Student: Which surface of this bacterial TfoX/Sxy family protein does the 94-residue minibinder cover?

Target: MSNKSEKAQFLQYVLSEVLADIDGISSRAMFGGYGIYKEGIIFAIIADEQLYFKVDQSNRSDYEQYGSHPFVYSQGKTKSTTMSYWELPADIQEDRHEIAKWVEKAYEVSKNRKKNK

Starting binder: SLSPEQREQLREARKKMLEFKSELERQLRAGNTNIPSARAIQEGGKPTPNAPWWSVDQARRMLKAINKMLDKIEKGMDEDVLEDAKEVLFMMFI

The two are predicted to dock like this:
Amino acid sequence: MSNKSEKAQFLQYVLSEVLADIDGISSRAMFGGYGIYKEGIIFAIIADEQLYFKVDQSNRSDYEQYGSHPFVYSQGKTKSTTMSYWELPADIQEDRHEIAKWVEKAYEVSKNRKKNK
Amino acid sequence: SLSPEQREQLREARKKMLEFKSELERQLRAGNTNIPSARAIQEGGKPTPNAPWWSVDQARRMLKAINKMLDKIEKGMDEDVLEDAKEVLFMMFI
């Protein structure tokens, strides 16, 4: 189990560095990490000191082009479930102009799915 | 409606939710105050840097989310339900 100081340090890095120029960002502690929200709509999750963004068919190719991967769990069987959260590529995480575009796309994916939920 | 492959994915998700629900209930009935996530169980049930363990409150919130999701699955299987189920599975692991 990661200690709270290490988790809090990564959250602070994400909020103050990666997402610093984006309006309307908030966070909430959850299970083993944090949910990251834009205007009250979750679009990203922090787990294992990694940042994952919401993905569907509309933005999946962006992640694939950078060699990113979804969170996948499996018990060593051929039947695995591809999660709809993918690791944000490091190159995008470090690029303030690009990160804003990727945040907006992830926000739109979540907003369109959770409009009345 | 779901393809046969999507329907199978949802059935597998339901199965994993039921298994994890039973385990969470067992841990809580035993009076445990440090509860393994689904990932921690998958990795042998020992604390590791990447296998989160939860408080009782977190475990109870997860049970509520699982029960709500199981009810959605029982009412119908469609693409929105499948996507909701994938999110619950993800939360079980973080």
């Amino acid at each position: 189990m990661s200690n709270k100081s290490e988790k809090a340090q990564f959250l602070q890095y994400v909020l103050s560095e990666v997402l610093a120029d984006i309006d309307g960002i908030s966070s909430r502690a959850m299970f083993g990490g944090y949910g990251i929200y834009k205007e009250g709509i979750i679009f990203a999750i922090i787990a294992d000191e990694q940042l994952y963004f919401k993905v569907d068919q509309s933005n999946r190719s962006d992640y694939e082009q950078y060699g990113s991967h979804p969170f996948v769990y499996s018990q060593g069987k051929t039947k695995s479930t591809t999660m709809s959260y993918w690791e944000l590529p490091a190159d995008i995480q470090e690029d303030r102009h690009e990160i804003a575009k990727w945040v907006e796309k992830a926000y739109e994916v979540s907003k369109n799915r959770k409009k009345n939920k | 409606s779901l393809s046969p492959e999507q329907r199978e994915q949802l059935r597998e998700a339901r199965k994993k939710m039921l298994e994890f629900k039973s385990e969470l209930e067992r841990q809580l009935r035993a009076g445990n105050t440090n509860i393994p996530s689904a990932r921690a169980i998958q990795e042998g049930g020992k604390p590791t840097p990447n296998a989160p363990w939860w408080s009782v409150d977190q475990a109870r919130r997860m049970l509520k989310a699982i029960n709500k999701m199981l009810d959605k699955i029982e009412k119908g299987m469609d693409e929105d339900v499948l996507e909701d189920a994938k999110e619950v599975l993800f939360m079980m692991f973080i």

Tutor: It covers hydrophobic strands, including target M30, I45 and Y85, and loops bearing F31, F71 and Y73, with K54 and R113 nearby. Every structure and binding effect here is computed, not measured.

Student: Tell me what L89Y does to affinity for the target.

Tutor: It lowers predicted affinity. L89, on binder helix 4, rests against target Y73 and M83. Tyrosine may be too bulky there, but the variant cannot be placed reliably, so its contacts are unknown.

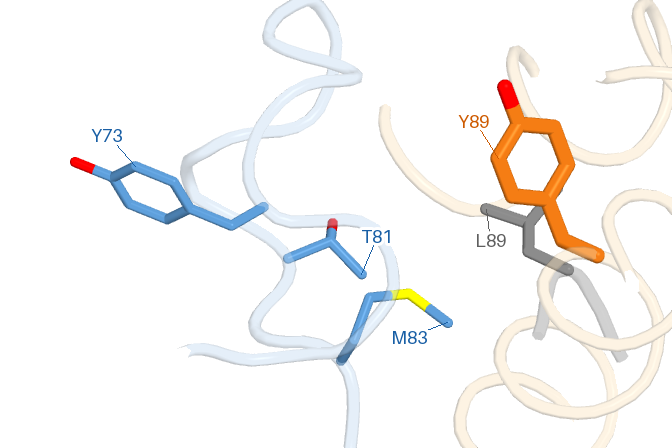
L89Y beside target Y73, T81 and M83, with the old side chain gray, the new one orange and target residues blue. The close-ups each come from a single predicted structure, whose polar contacts are dashed; the text follows the consensus of the predictions, so the two can differ.

Student: What would you expect from P49E/E87F/F93Y?

Tutor: Expect stronger binding; this becomes the best design so far. On helix 4, position 87 trades salt bridges with target K54 and R113 for hydrophobic contact with M30, I42, I45, M83 and Y85. Binder Y93 meets target Y73 and Q75, where F93 meets F71 and Y73. Loop position 49 only grazes the target's N-terminus either way. The pose shifts, and this trial alone cannot apportion credit.

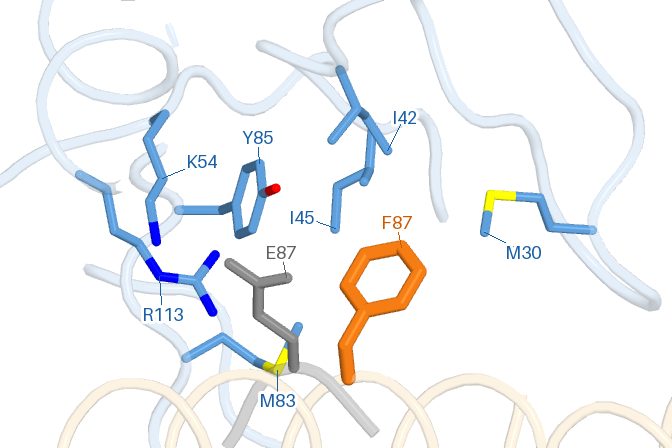
E87F among target M30, I42, I45, K54, M83, Y85 and R113.

Student: Is complex formation favoured or disfavoured by F20H?

Tutor: Neither; predicted binding is about the same, so F20 stays. Neither side chain at this helix 1 position makes lasting contact with the target.

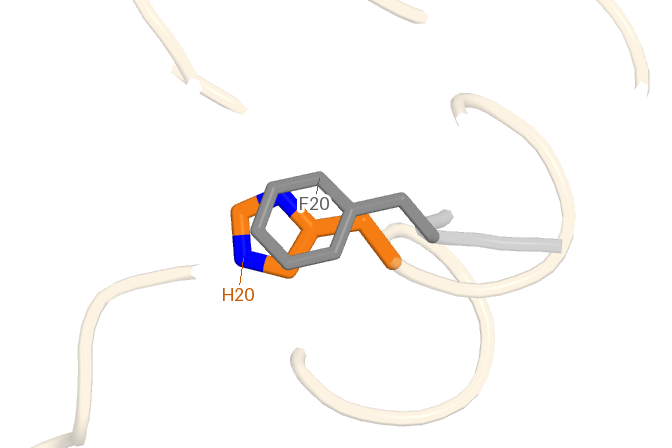
F20H, with no target residue close enough to draw.

Student: Would K86E be a step backward?

Tutor: Yes, predicted binding worsens. K86, on helix 4, lies against target T81 and has a backbone hydrogen bond with Y73. The replacement shortens the side chain and reverses its charge, but the modelled complex is too uncertain to show which matters.

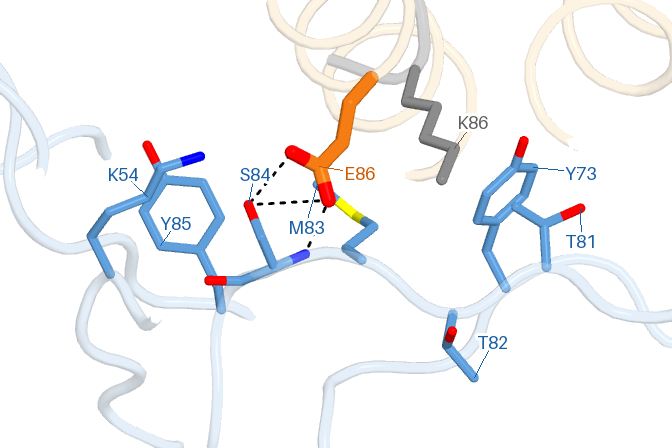
K86E near target Y73, T81, T82 and M83.

Student: Tell me what F87E does to affinity.

Tutor: It lowers it, in the prediction. Glutamate regains the salt bridges with target K54 and R113, but of the hydrophobic patch it keeps only Y85, and the pose shifts. This reversal isolates position 87, and suggests that covering the patch is worth more than those charge pairs.

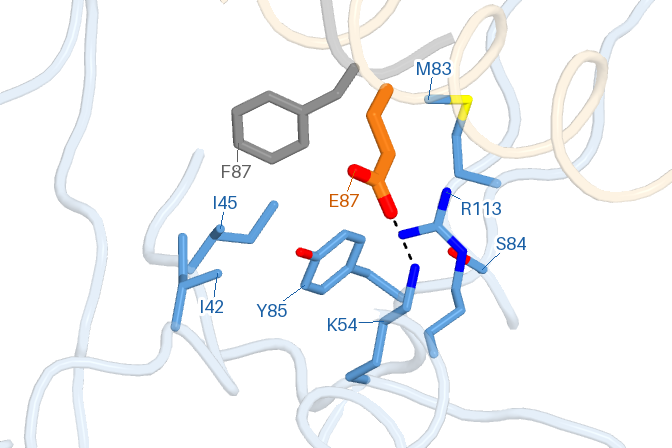
F87E beside target I42, I45, K54, M83, Y85 and R113.

Student: What would you expect from F90L?

Tutor: Expect much stronger binding, making this the best design so far. F90, on helix 4, touches target I45, A47, F71, Y73 and M83; leucine nestles against I45, F71 and Y85. The binder resettles, bringing its I94 against target A47 and moving the hydrogen bond of its Q42 from the backbone of target G76 to that of Y73. A smaller hydrophobic side chain probably lets the helix seat better.

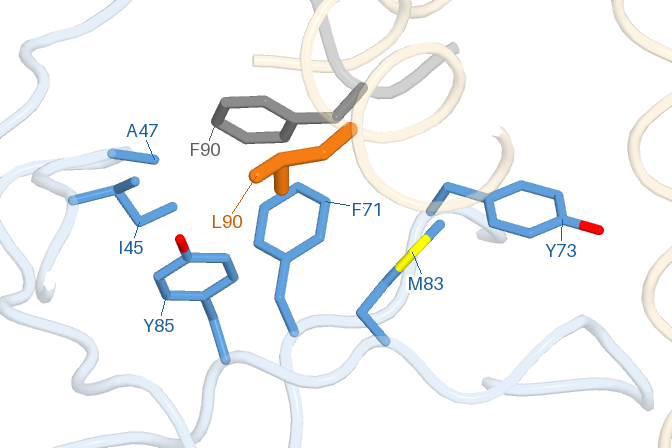
F90L among target I45, A47, F71, Y73, M83 and Y85.

Student: Is complex formation favoured or disfavoured by E49R/N50H/Y93D?

Tutor: Strongly disfavoured, by prediction, with no dependable placement of the binder. Beforehand, its loop residue E49 has no stable contact, N50 just brushes target D48, and Y93 leans on target F71 and Y73. Putting a charge beside those rings could be costly, but the replacements come together, so none can be singled out.

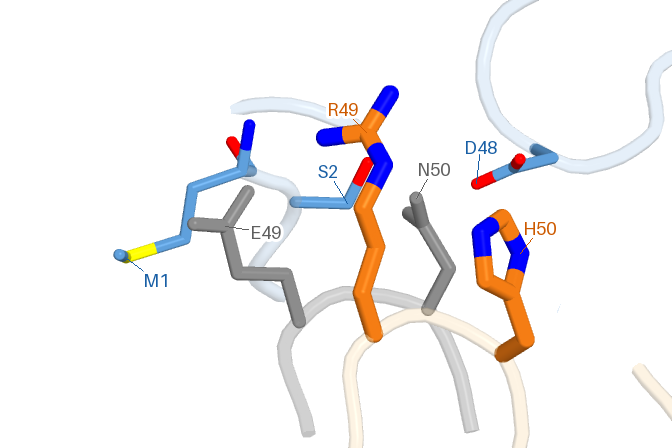
E49R and N50H near target M1, S2 and D48.

Student: Would L89M be a step backward?

Tutor: Yes, modelled binding weakens. Methionine touches target Y73 just as leucine does, so the contacts do not explain the loss. Leucine's compact, branched shape may fit better than a flexible chain.

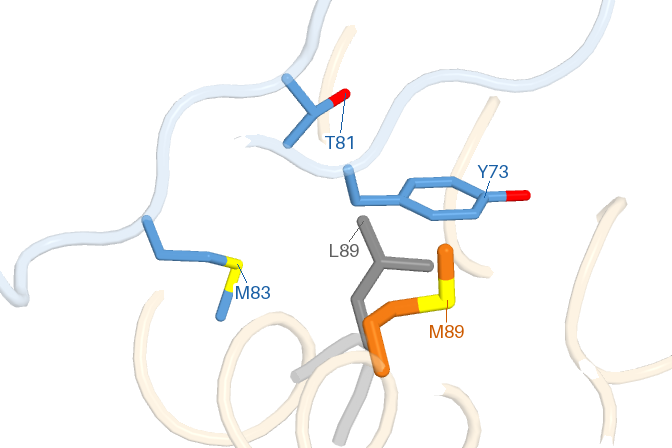
L89M beside target Y73, T81 and M83.

Student: Tell me what K86E does to affinity now that L90 is present.

Tutor: It lowers predicted affinity again. Here lysine lies along target T81 and hydrogen-bonds to the backbone of T82. Glutamate touches M83 instead, and cannot donate that bond. Neighbouring binder E83 also loses its hydrogen bond to target S84, though it gains a salt bridge with R113. This loop seems to prefer lysine's reach and donor group.

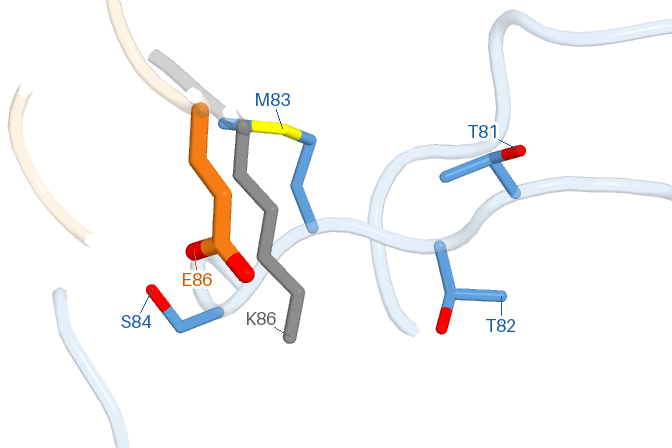
K86E beside target T81, T82, M83 and S84.

Student: What would you expect from W54N?

Tutor: Expect weaker binding. W54, in a binder loop, rests on target F31. Asparagine still touches F31 and adds a hydrogen bond to the G32 backbone, but the pose shifts and binder M91 loses contact with F31. The new bond apparently cannot make up for tryptophan's broad ring.

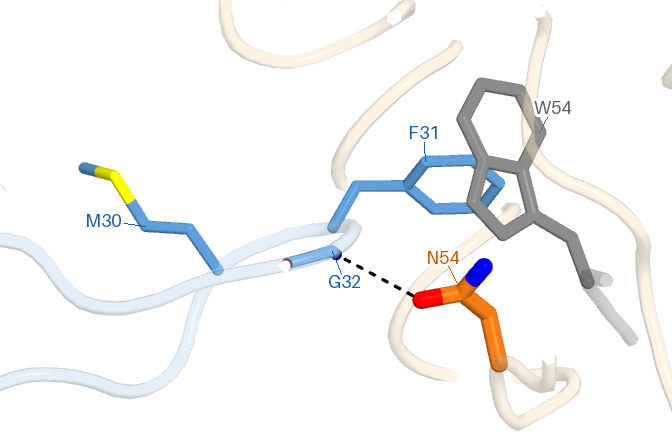
W54N beside target M30, F31 and G32.

Student: Is complex formation favoured or disfavoured by L89Q?

Tutor: Heavily disfavoured in the model. Glutamine keeps leucine's contact with target Y73 and even hydrogen-bonds to it, while binder Q42 switches its bond from the backbone of target Y73 to that of S74. Partly burying a polar amide may cost more than the added bond returns.

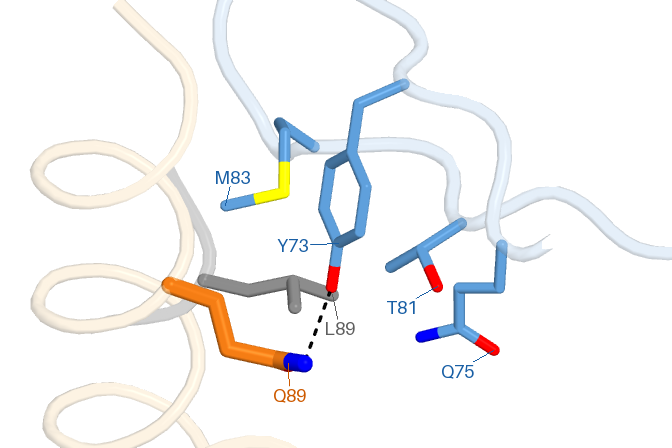
L89Q near target Y73, Q75, T81 and M83.

Student: Would E83L be a step backward?

Tutor: Yes, a large one for predicted binding. E83, on helix 4, forms a salt bridge with target K54, hydrogen-bonds to S84 and lies against R113. Leucine retains only the R113 contact, presumably leaving those polar groups without their partner.

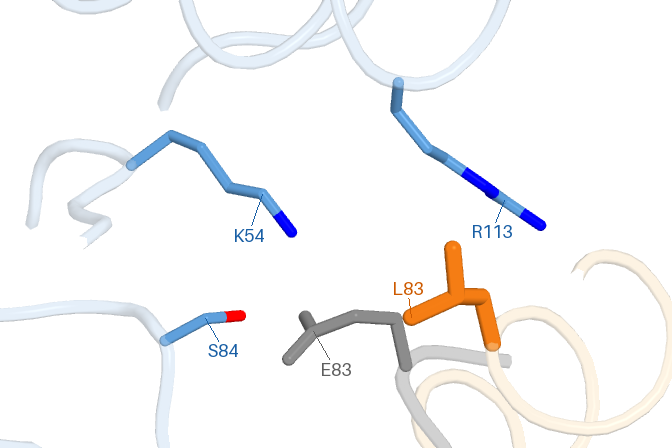
E83L beside target K54, S84 and R113.

Student: Tell me what E83Y does to affinity.

Tutor: It sharply lowers computed affinity. Tyrosine also keeps only the R113 contact, its hydroxyl replacing neither of glutamate's bonds. Binder Q42 and K86 lose their hydrogen bonds to the target backbone too, and F87 leaves target Y85. Both replacements at 83 point to a need for the carboxylate.

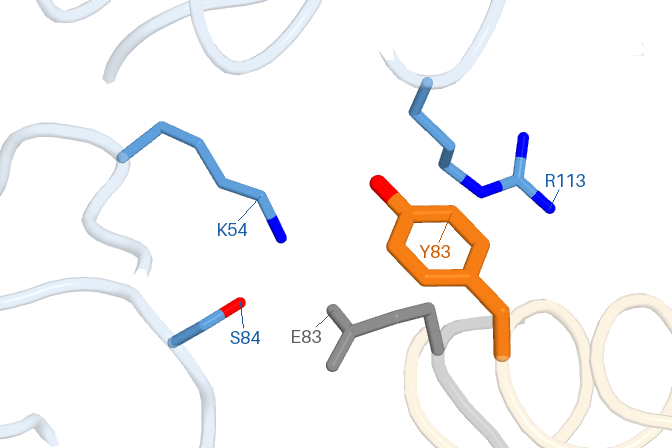
E83Y beside target K54, S84 and R113.

Student: What would you expect from E43Y?

Tutor: Expect stronger binding, so this is now the best design so far. E43, on helix 2, has no persistent target contact, and tyrosine only skims Q75. The benefit may be indirect: binder R39 trades its salt bridge with target D48 for a hydrogen bond to the V72 backbone, binder L89 reaches target T81, and binder I94 forms a backbone-to-backbone hydrogen bond with target G32.

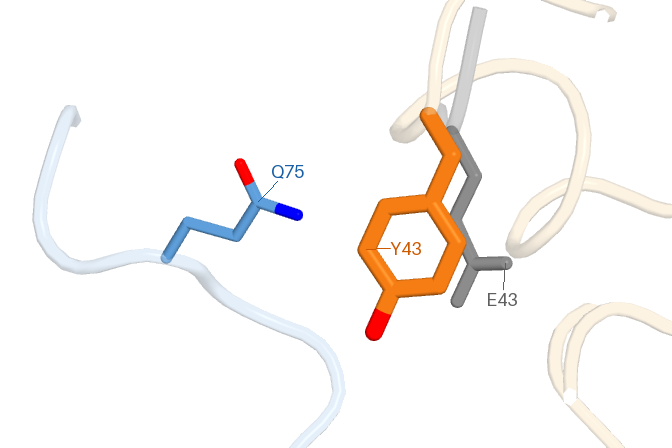
E43Y near target Q75.

Student: Is complex formation favoured or disfavoured by L89F?

Tutor: Strongly disfavoured, the prediction says. Leucine here touches target Y73, T81 and M83, whereas phenylalanine keeps only Y73. Binder Q9 and K86 lose interactions with target T81, and R39 loses its bond to V72. Given the other replacements at 89, the site seems to select for leucine's shape as well as its hydrophobicity.

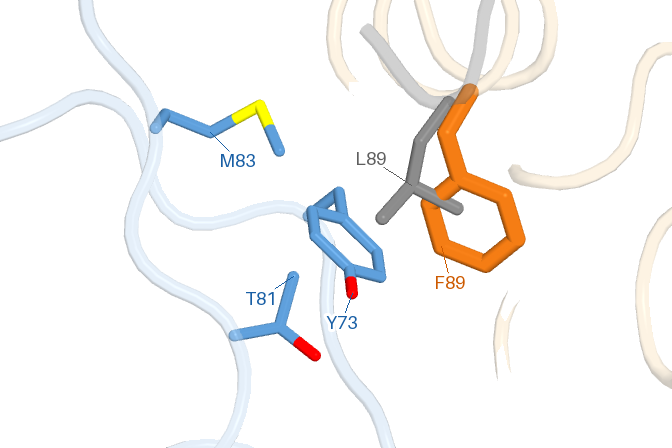
L89F beside target Y73, T81 and M83.

Student: Would A13Y/R39I/W54I be a step backward?

Tutor: Yes, predicted binding worsens greatly, and no credible bound arrangement emerges. Beforehand, A13 on helix 1 scarcely reaches target T81, R39 bonds to the V72 backbone, and W54 covers F31. Added bulk, a lost hydrogen-bond donor and a lost ring could each contribute, but they cannot be separated here.

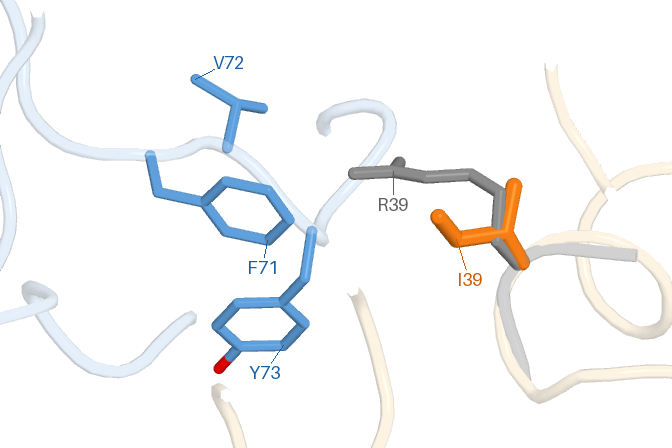
R39I, laid onto the earlier design's pose, near target F71, V72 and Y73.

Student: Which design comes out best overall?

Tutor: The one carrying E43Y/P49E/E87F/F90L/F93Y. Its modelled interface is confident, and it is predicted to bind far better than the starting design.

Final binder: SLSPEQREQLREARKKMLEFKSELERQLRAGNTNIPSARAIQYGGKPTENAPWWSVDQARRMLKAINKMLDKIEKGMDEDVLEDAKFVLLMMYI

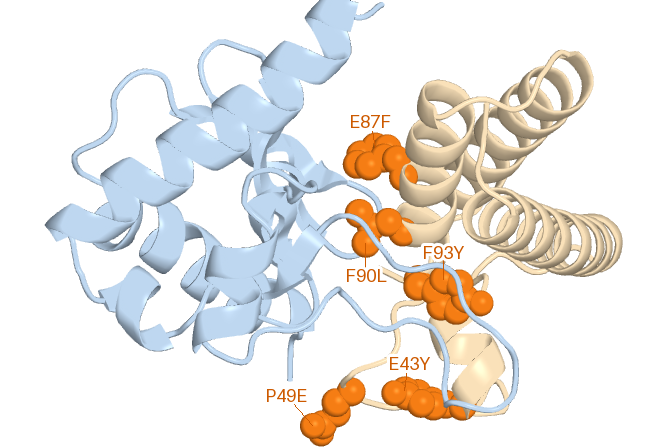
The whole final complex, with the target pale blue, the binder pale orange and side chains that differ from the start as orange spheres.

Student: So what does this target want from a binder?

Tutor: The predictions favor a closely fitted hydrophobic face on binder helix 4: phenylalanine at 87 over target M30, I42 and Y85; leucine at 90 against I45, F71, M83 and Y85; and leucine at 89 against Y73, T81 and M83. Binder M91, Y93 and I94 extend that face, though none is tested alone.

Around it, they favor glutamate at 83 for target K54 and S84, lysine at 86 for T81 and T82, tryptophan at 54 over F31, and tyrosine at 43 near Q75.

They argue against aromatic, polar or more flexible side chains at 89, phenylalanine's bulk at 90, glutamate at 86 or 87, and losing the carboxylate at 83. Nor do they reward a new hydrogen bond that comes at the expense of a good hydrophobic fit.